The binder covered a surface of the ribosomal silencing factor RsfS made up of several β-strands, the loops beside them and a helical stretch near the C-terminus. All structures and binding outcomes described here were predicted by computation, and none was measured in an experiment.

Target sequence: MRERNVEQNLVEFLTKTLDDLKAQDILAIDVKGKSSITDTMILATGTSSRHVASTAERLITEAKQAGFEVFGDEGKAVADWIVVDFGQAIVHLLQSDSREMYQLEKLWA

Starting minibinder, 64 residues: PEEEIKEEAKKAFENEDYEKAIKILQEAIKNSDPRKYSPLYIKLVIMIGPKTDKYEEYTKLLIN

Modelled complex:
Amino acid sequence: MRERNVEQNLVEFLTKTLDDLKAQDILAIDVKGKSSITDTMILATGTSSRHVASTAERLITEAKQAGFEVFGDEGKAVADWIVVDFGQAIVHLLQSDSREMYQLEKLWA
Amino acid sequence: PEEEIKEEAKKAFENEDYEKAIKILQEAIKNSDPRKYSPLYIKLVIMIGPKTDKYEEYTKLLIN
Repeated sequence: MRERNVEQNLVEFLTKTLDDLKAQDILAIDVKGKSSITDTMILATGTSSRHVASTAERLITEAKQAGFEVFGDEGKAVADWIVVDFGQAIVHLLQSDSREMYQLEKLWA
Repeated sequence: PEEEIKEEAKKAFENEDYEKAIKILQEAIKNSDPRKYSPLYIKLVIMIGPKTDKYEEYTKLLIN
């Protein structure tokens, strides 16, 4: 069934863009039926707070240019962990220390 | 009003009143567009988890 092409296109776009921006350990987790907020949680690691912040800003800008909606973001001030809501997917961009501390992939596994 | 609600929740979190912080956001989500508050709510629930025995309860609002 290909009716999910819009979500797949969003997830593929976000994953590719994160990779192009040099984010590490990119993981997409299908949370349909496990979360009422979104369909996919995307985790990615940045190498510094500056990298996390710049990656989140570039991701938002490029997603808007590609025609995807951005509903909100949180965490840019400290940039140890930024959350960006794209609707059918939510991106979690974290520094490595935060990625290890919170182990977000275990929440939905 | 959106920014004021978020700031109130963050202030409660900074004061270690975690239940208050979560309730502020739960009410905001219930009464308006949840996407305005979901990034902050997700972050707070996850950060509070190790600090409370109510982690499973709070994450159920995210997970189903």

The binder's third helix lay across the target's strands, while its fourth helix and tail reached target Leu107 and the loop from Gly33 to Ile37. Each candidate was made from, and compared with, the best design so far, called the parent.

## Candidate 1

Binder Met47, in the third helix against target Trp81 and Tyr102, was mutated to Ile. Predicted affinity was essentially unchanged, and the parent was kept. Isoleucine touched both rings, apparently an adequate hydrophobic substitute, and the backbone of binder Leu62 gained a hydrogen bond to target Trp108.

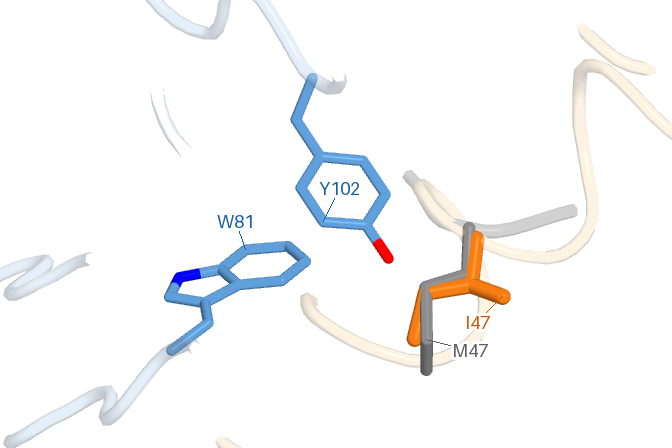
Met47 to Ile, with the old side chain in gray, the new one in orange and target Trp81 and Tyr102 in blue. Only one of the repeated predictions is pictured each time, with dashes for its possible hydrogen bonds; the description keeps to bonds found in a majority of the models.

## Candidate 2

Leu62 to Tyr changed a fourth-helix residue that touched target Ile37 and made a backbone hydrogen bond to Ser35. The candidate was predicted to bind about as well and was not adopted. Tyrosine kept the Ile37 contact, lost the hydrogen bond and found no new partner for its ring.

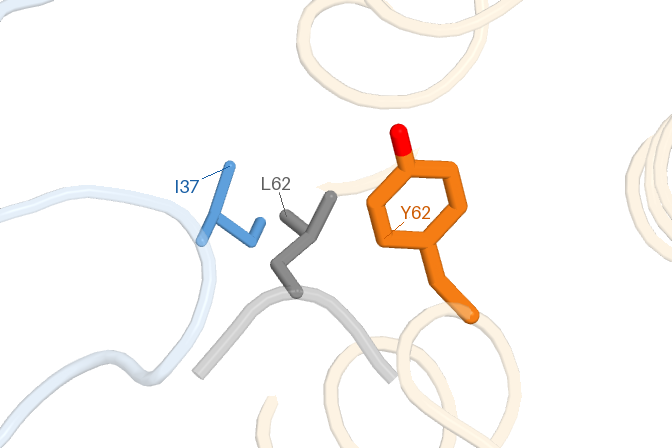
Leu62 to Tyr beside target Ile37, with the old binder laid onto the new pose.

## Candidate 3

Binder Arg35, in the third helix, was mutated to Leu. The arginine had formed a salt bridge with target Asp85, touched Phe71 and Gly87, and hydrogen-bonded to the Gly87 backbone. Predicted affinity fell, so Arg35 stayed. Leucine retained only Phe71, and binder Ser38 lost its hydrogen bond to target Asp85, although binder Pro39 now touched that residue. The missing polar interactions probably explained the decline.

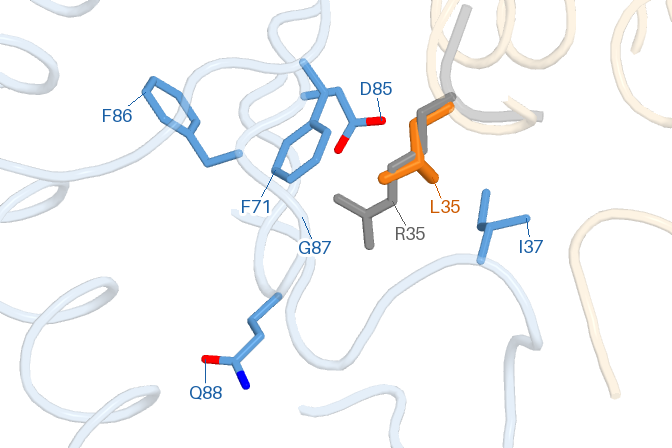
Arg35 to Leu near target Phe71, Asp85 and Gly87.

## Candidate 4

Lys43 to Gln altered a third-helix residue that lay against target Glu74, Trp81 and Val83 and hydrogen-bonded to the Trp81 backbone. Predicted affinity held level, and the parent stood. Glutamine reproduced all these contacts, suggesting that reach and a hydrogen-bond donor mattered more than charge.

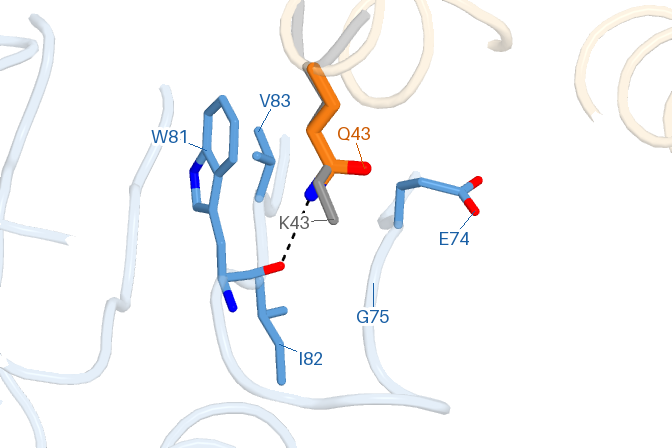
Lys43 to Gln among target Glu74, Trp81 and Val83.

## Candidate 5

Arg35 to Glu reversed the charge facing target Asp85, while Leu40 to Ile changed a third-helix contact with target Glu74. The pair was predicted to diminish binding and was dropped. No reliable bound arrangement emerged. Repulsion from Asp85 was a plausible cause, but the two mutations were not separated.

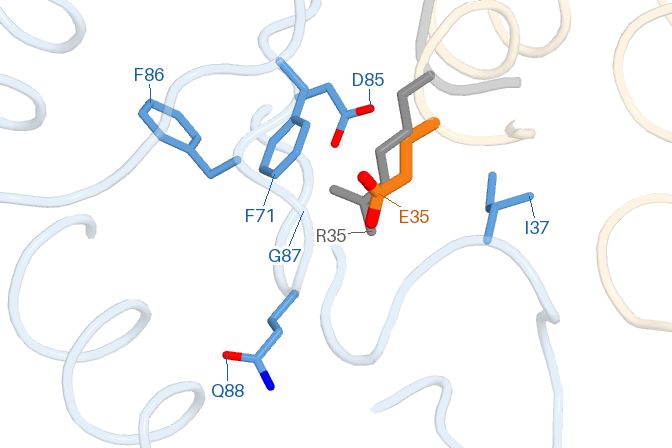
Arg35 to Glu near target Phe71, Asp85 and Gly87.

## Candidate 6

Lys43 to Gly removed the side chain spanning target Glu74, Trp81 and Val83. Predicted affinity fell sharply, and the parent was retained. The binder could not be placed with confidence. Glycine presumably gave up both the packing and the hydrogen bond, and may also have weakened the helix.

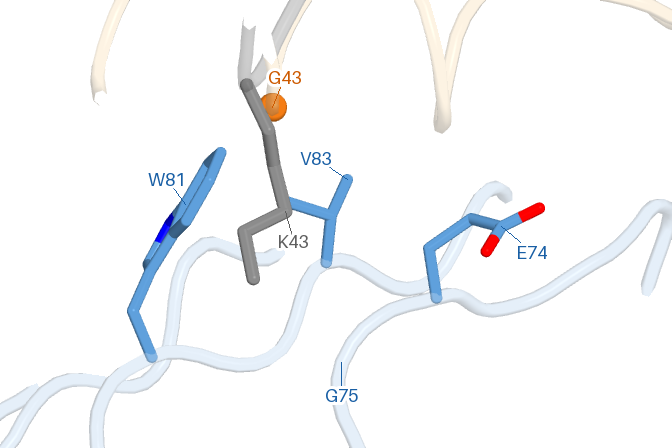
Lys43 to Gly opposite target Glu74, Trp81 and Val83.

## Candidate 7

Met47 to Val shortened the side chain resting on target Trp81 and Tyr102. Predicted binding was much the same, so methionine remained. Valine reached only Tyr102, which suggested that contact with Trp81 was dispensable at this position.

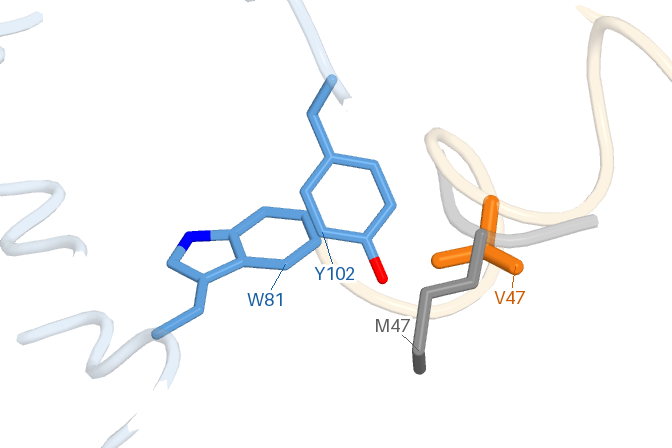
Met47 to Val beside target Trp81 and Tyr102.

## Candidate 8

Pro39 to Leu was combined with Lys43 to Arg. The proline, also in the third helix, had touched target Gly72, Asp73, Glu74 and Val83, and the lysine had bonded to the Trp81 backbone. Predicted affinity showed no clear change, and the pair was not adopted. Arginine preserved the lysine's contacts. Leucine left Gly72 and added target Val84, Asp85 and Ile90, while binder Ser38 lost its hydrogen bond to Asp85. Gains and losses may have cancelled.

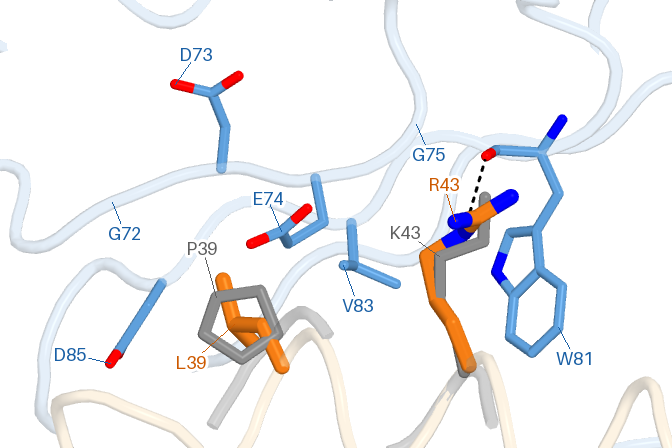
Pro39 to Leu and Lys43 to Arg over target Asp73, Glu74, Trp81, Val83 and Asp85.

## Candidate 9

Leu40 to Asn and Lys43 to Tyr replaced residues that both touched target Glu74, the lysine also meeting Trp81 and Val83. This candidate was predicted to bind far worse and was discarded. Its placement on the target was uncertain. A rigid ring may have fitted poorly where lysine had lain, though the asparagine could also have contributed.

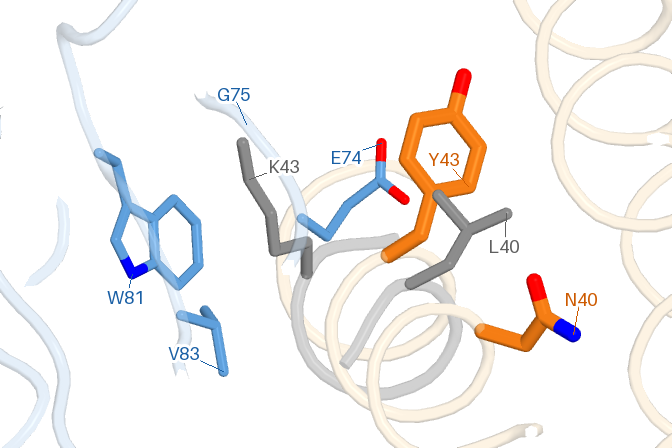
Leu40 to Asn and Lys43 to Tyr near target Glu74, Trp81 and Val83, with the variant laid onto the parent's pose.

## Candidate 10

Pro39 to Leu was made alone, at the site facing target Gly72 to Glu74 and Val83. Predicted affinity rose, and the candidate became the parent. Leucine again traded Gly72 for Val84, Asp85 and Ile90, at the expense of binder Ser38's hydrogen bond. Broader packing on the strands probably outweighed that loss. By comparison, arginine at binder position 43 appeared to have offset the benefit in candidate 8, for reasons the contacts did not reveal.

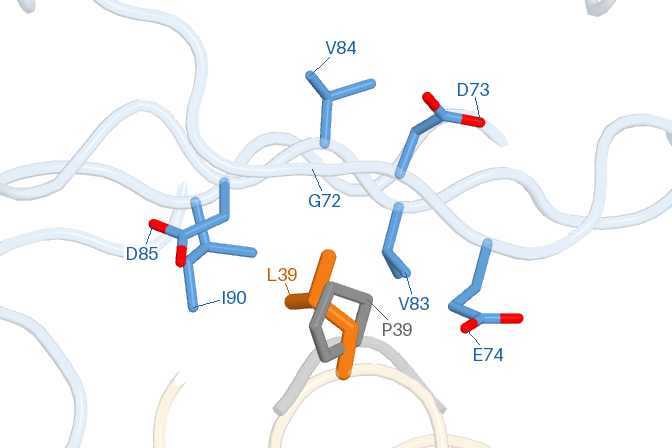
Pro39 to Leu with target Asp73, Glu74, Val83, Val84, Asp85 and Ile90.

## Candidate 11

Met47 to Arg put a charge where methionine had met target Trp81 and Tyr102. The mutation was predicted to diminish binding and was not kept. No dependable complex was obtained, but the tolerance of isoleucine and valine suggested that this aromatic patch preferred a nonpolar partner.

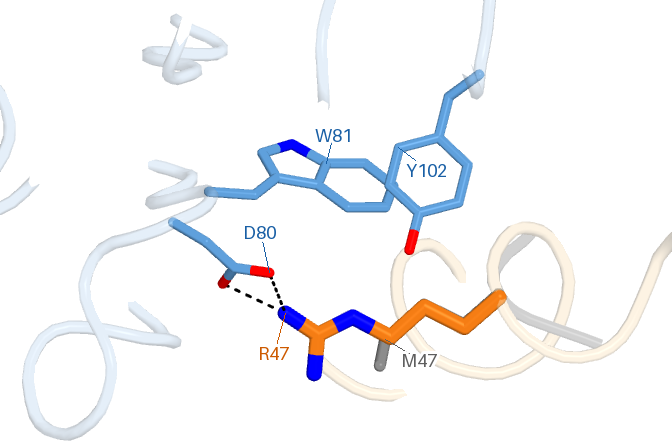
Met47 to Arg near target Asp80, Trp81 and Tyr102.

## Candidate 12

Binder Thr59, in the fourth helix against target Leu107, was mutated to Lys. Predicted affinity was steady, leaving the parent in place. Lysine maintained the contact, probably through the hydrocarbon part of its side chain.

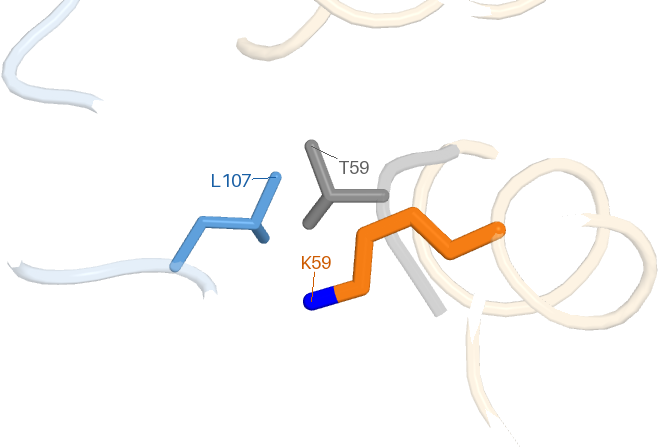
Thr59 to Lys beside target Leu107.

## Candidate 13

Lys43 to Phe placed an aromatic ring where lysine had engaged target Glu74, Trp81 and Val83. A large fall in predicted affinity followed, and lysine was retained. The binder had no well-defined position on the target. Phenylalanine's side chain could not donate the hydrogen bond to Trp81 and, like tyrosine's, was probably too broad for the site.

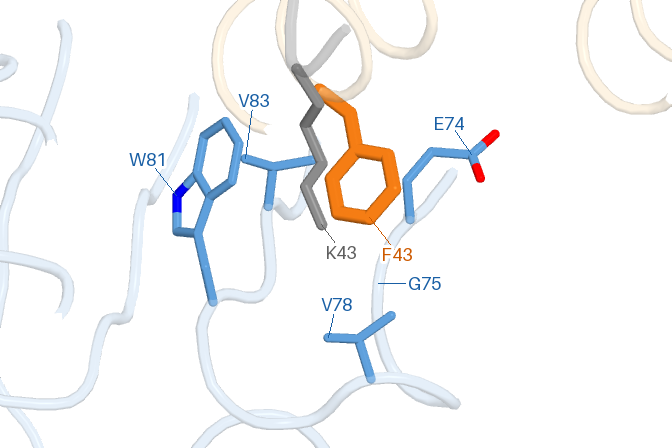
Lys43 to Phe among target Glu74, Trp81 and Val83.

## Candidate 14

Pro50 to Val changed a third-helix residue that had no consistent contact with the target. Predicted affinity rose markedly, making this the new parent. Valine rested against target Met101 and Tyr102. Binder Tyr55, in the fourth helix, also gained contact with Tyr102 and hydrogen bonds to the backbones of Tyr102 and Gln103. The benefit likely came from both the new hydrophobic contact and a local adjustment allowed by removing proline.

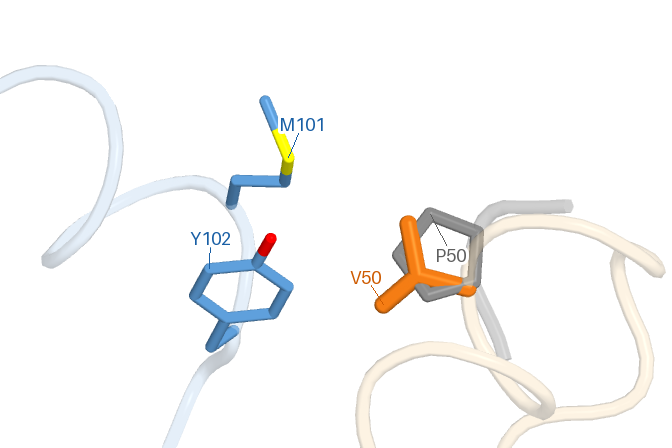
Pro50 to Val beside target Met101 and Tyr102.

## Candidate 15

Met47 to Gln and Val50 to Glu introduced polar groups at positions covering target Trp81, Met101 and Tyr102. The candidate was predicted to bind worse and was set aside. Both residues kept their neighbors, but binder Tyr55 lost its packing against Tyr102 and its hydrogen bond to Gln103. Burying polar groups on this patch may have been costly, although neither mutation could be blamed individually.

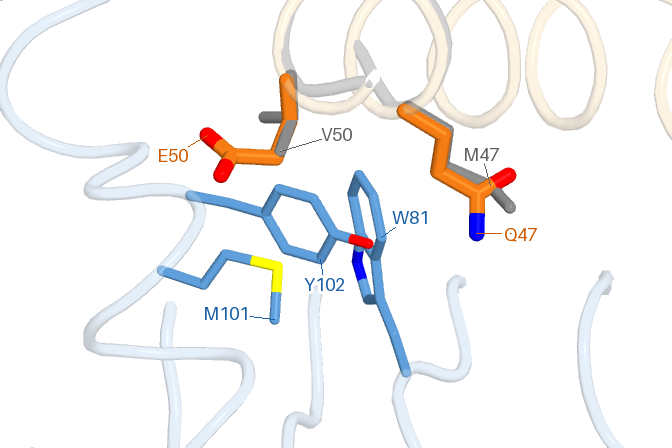
Met47 to Gln and Val50 to Glu near target Trp81, Met101 and Tyr102.

## Candidate 16

Ile46 to Val was paired with Ile63 to Leu. Binder Ile46, in the third helix, had touched target Trp81, Tyr102, Leu104 and Leu107, and Ile63, in the tail, had touched target Leu107 and Trp108. Together the mutations were predicted to boost binding, and both were carried forward. Val46 no longer reached Leu107, and Leu63 no longer reached Trp108. These losses did not explain the improvement, and neither mutation was tried alone.

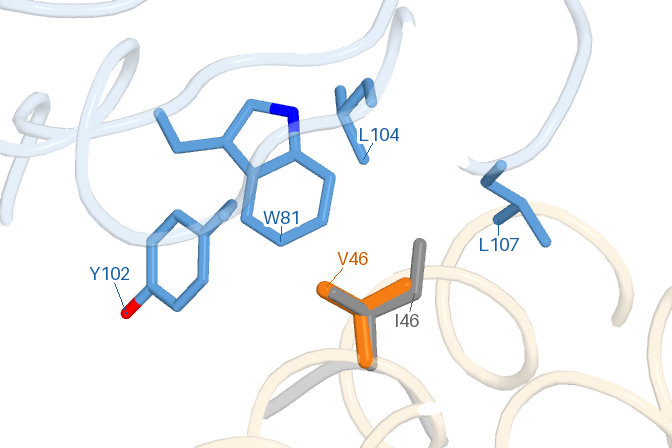
Ile46 to Val among target Trp81, Tyr102, Leu104 and Leu107.

## Candidate 17

Arg35 to Asn shortened the residue that, in this parent, touched target Phe71 and formed a salt bridge with Asp85. Predicted affinity fell, and arginine was kept. Asparagine only grazed target Ser36 and Ile37. Binder Pro34 gained a backbone hydrogen bond to Ser36, and binder Tyr37 replaced Ser38 against target Ile37, but binder Lys6 and Lys10 lost their salt bridges to target Glu74. Without the arginine as an anchor, the binder appeared to have shifted.

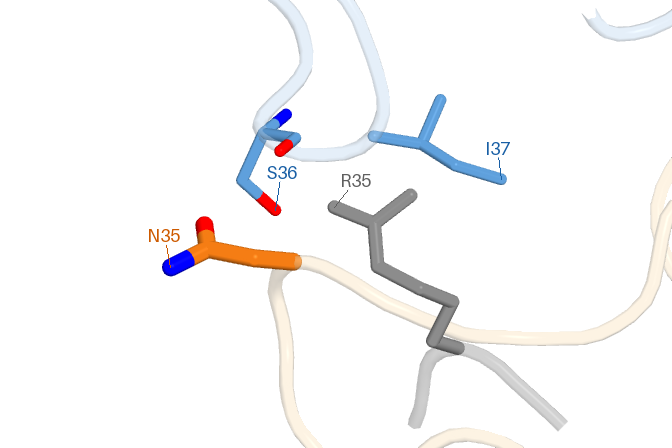
Arg35 to Asn near target Ser36 and Ile37, with the old binder laid onto the new pose.

## Candidate 18

Leu63 to Phe enlarged the tail residue touching target Leu107. The candidate was predicted to bind worse, so leucine stayed. Phenylalanine reached Trp108 as well, but binder Asn64 lost its backbone hydrogen bond with target Lys34 and its packing against Lys34 and Ser35. Accommodating the ring probably drew the tail away from that loop.

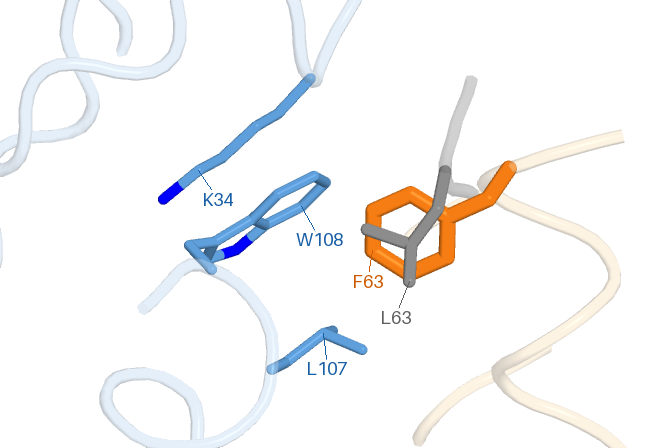
Leu63 to Phe with target Lys34, Leu107 and Trp108.

## The best design and the target's preferences

Candidate 16 was the best design overall, carrying Pro39 to Leu, Ile46 to Val, Pro50 to Val and Ile63 to Leu. It was predicted to bind far better than the starting design, and its interface was modelled with confidence.

Final sequence: PEEEIKEEAKKAFENEDYEKAIKILQEAIKNSDPRKYSLLYIKLVVMIGVKTDKYEEYTKLLLN

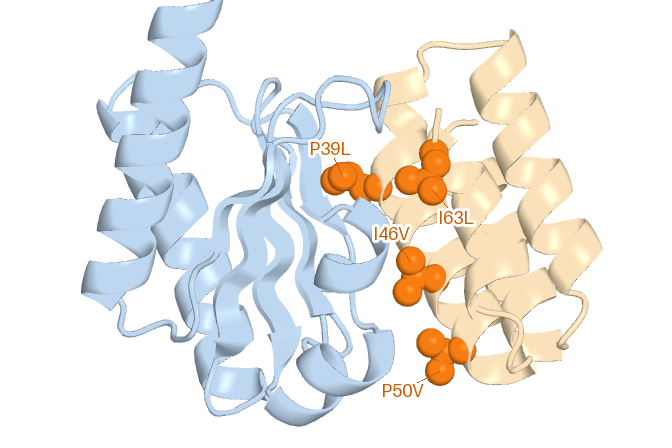
The final complex, with the target in pale blue, the binder in pale orange and the side chains that differ from the start as orange spheres.

The predictions favored an interface carried by the binder's third helix. Against the target's strands, they favored arginine at position 35 to pair with Asp85, leucine at 39 to cover Val83 and Ile90, and a long, flexible hydrogen-bond donor at 43, such as lysine or glutamine, to reach the Trp81 backbone. Against the target patch formed by Trp81, Met101, Tyr102 and Leu104, they favored modest hydrophobic side chains at binder positions 46, 47 and 50, supported by Tyr55. Valine at 46 and leucine at 63 were favored as a pair.

The predictions disfavored leucine or asparagine at binder position 35, glycine or phenylalanine at 43, arginine at 47 and phenylalanine at 63. Paired mutations also argued, less directly, against an acid at 35, tyrosine at 43 and polar residues at 47 and 50 together.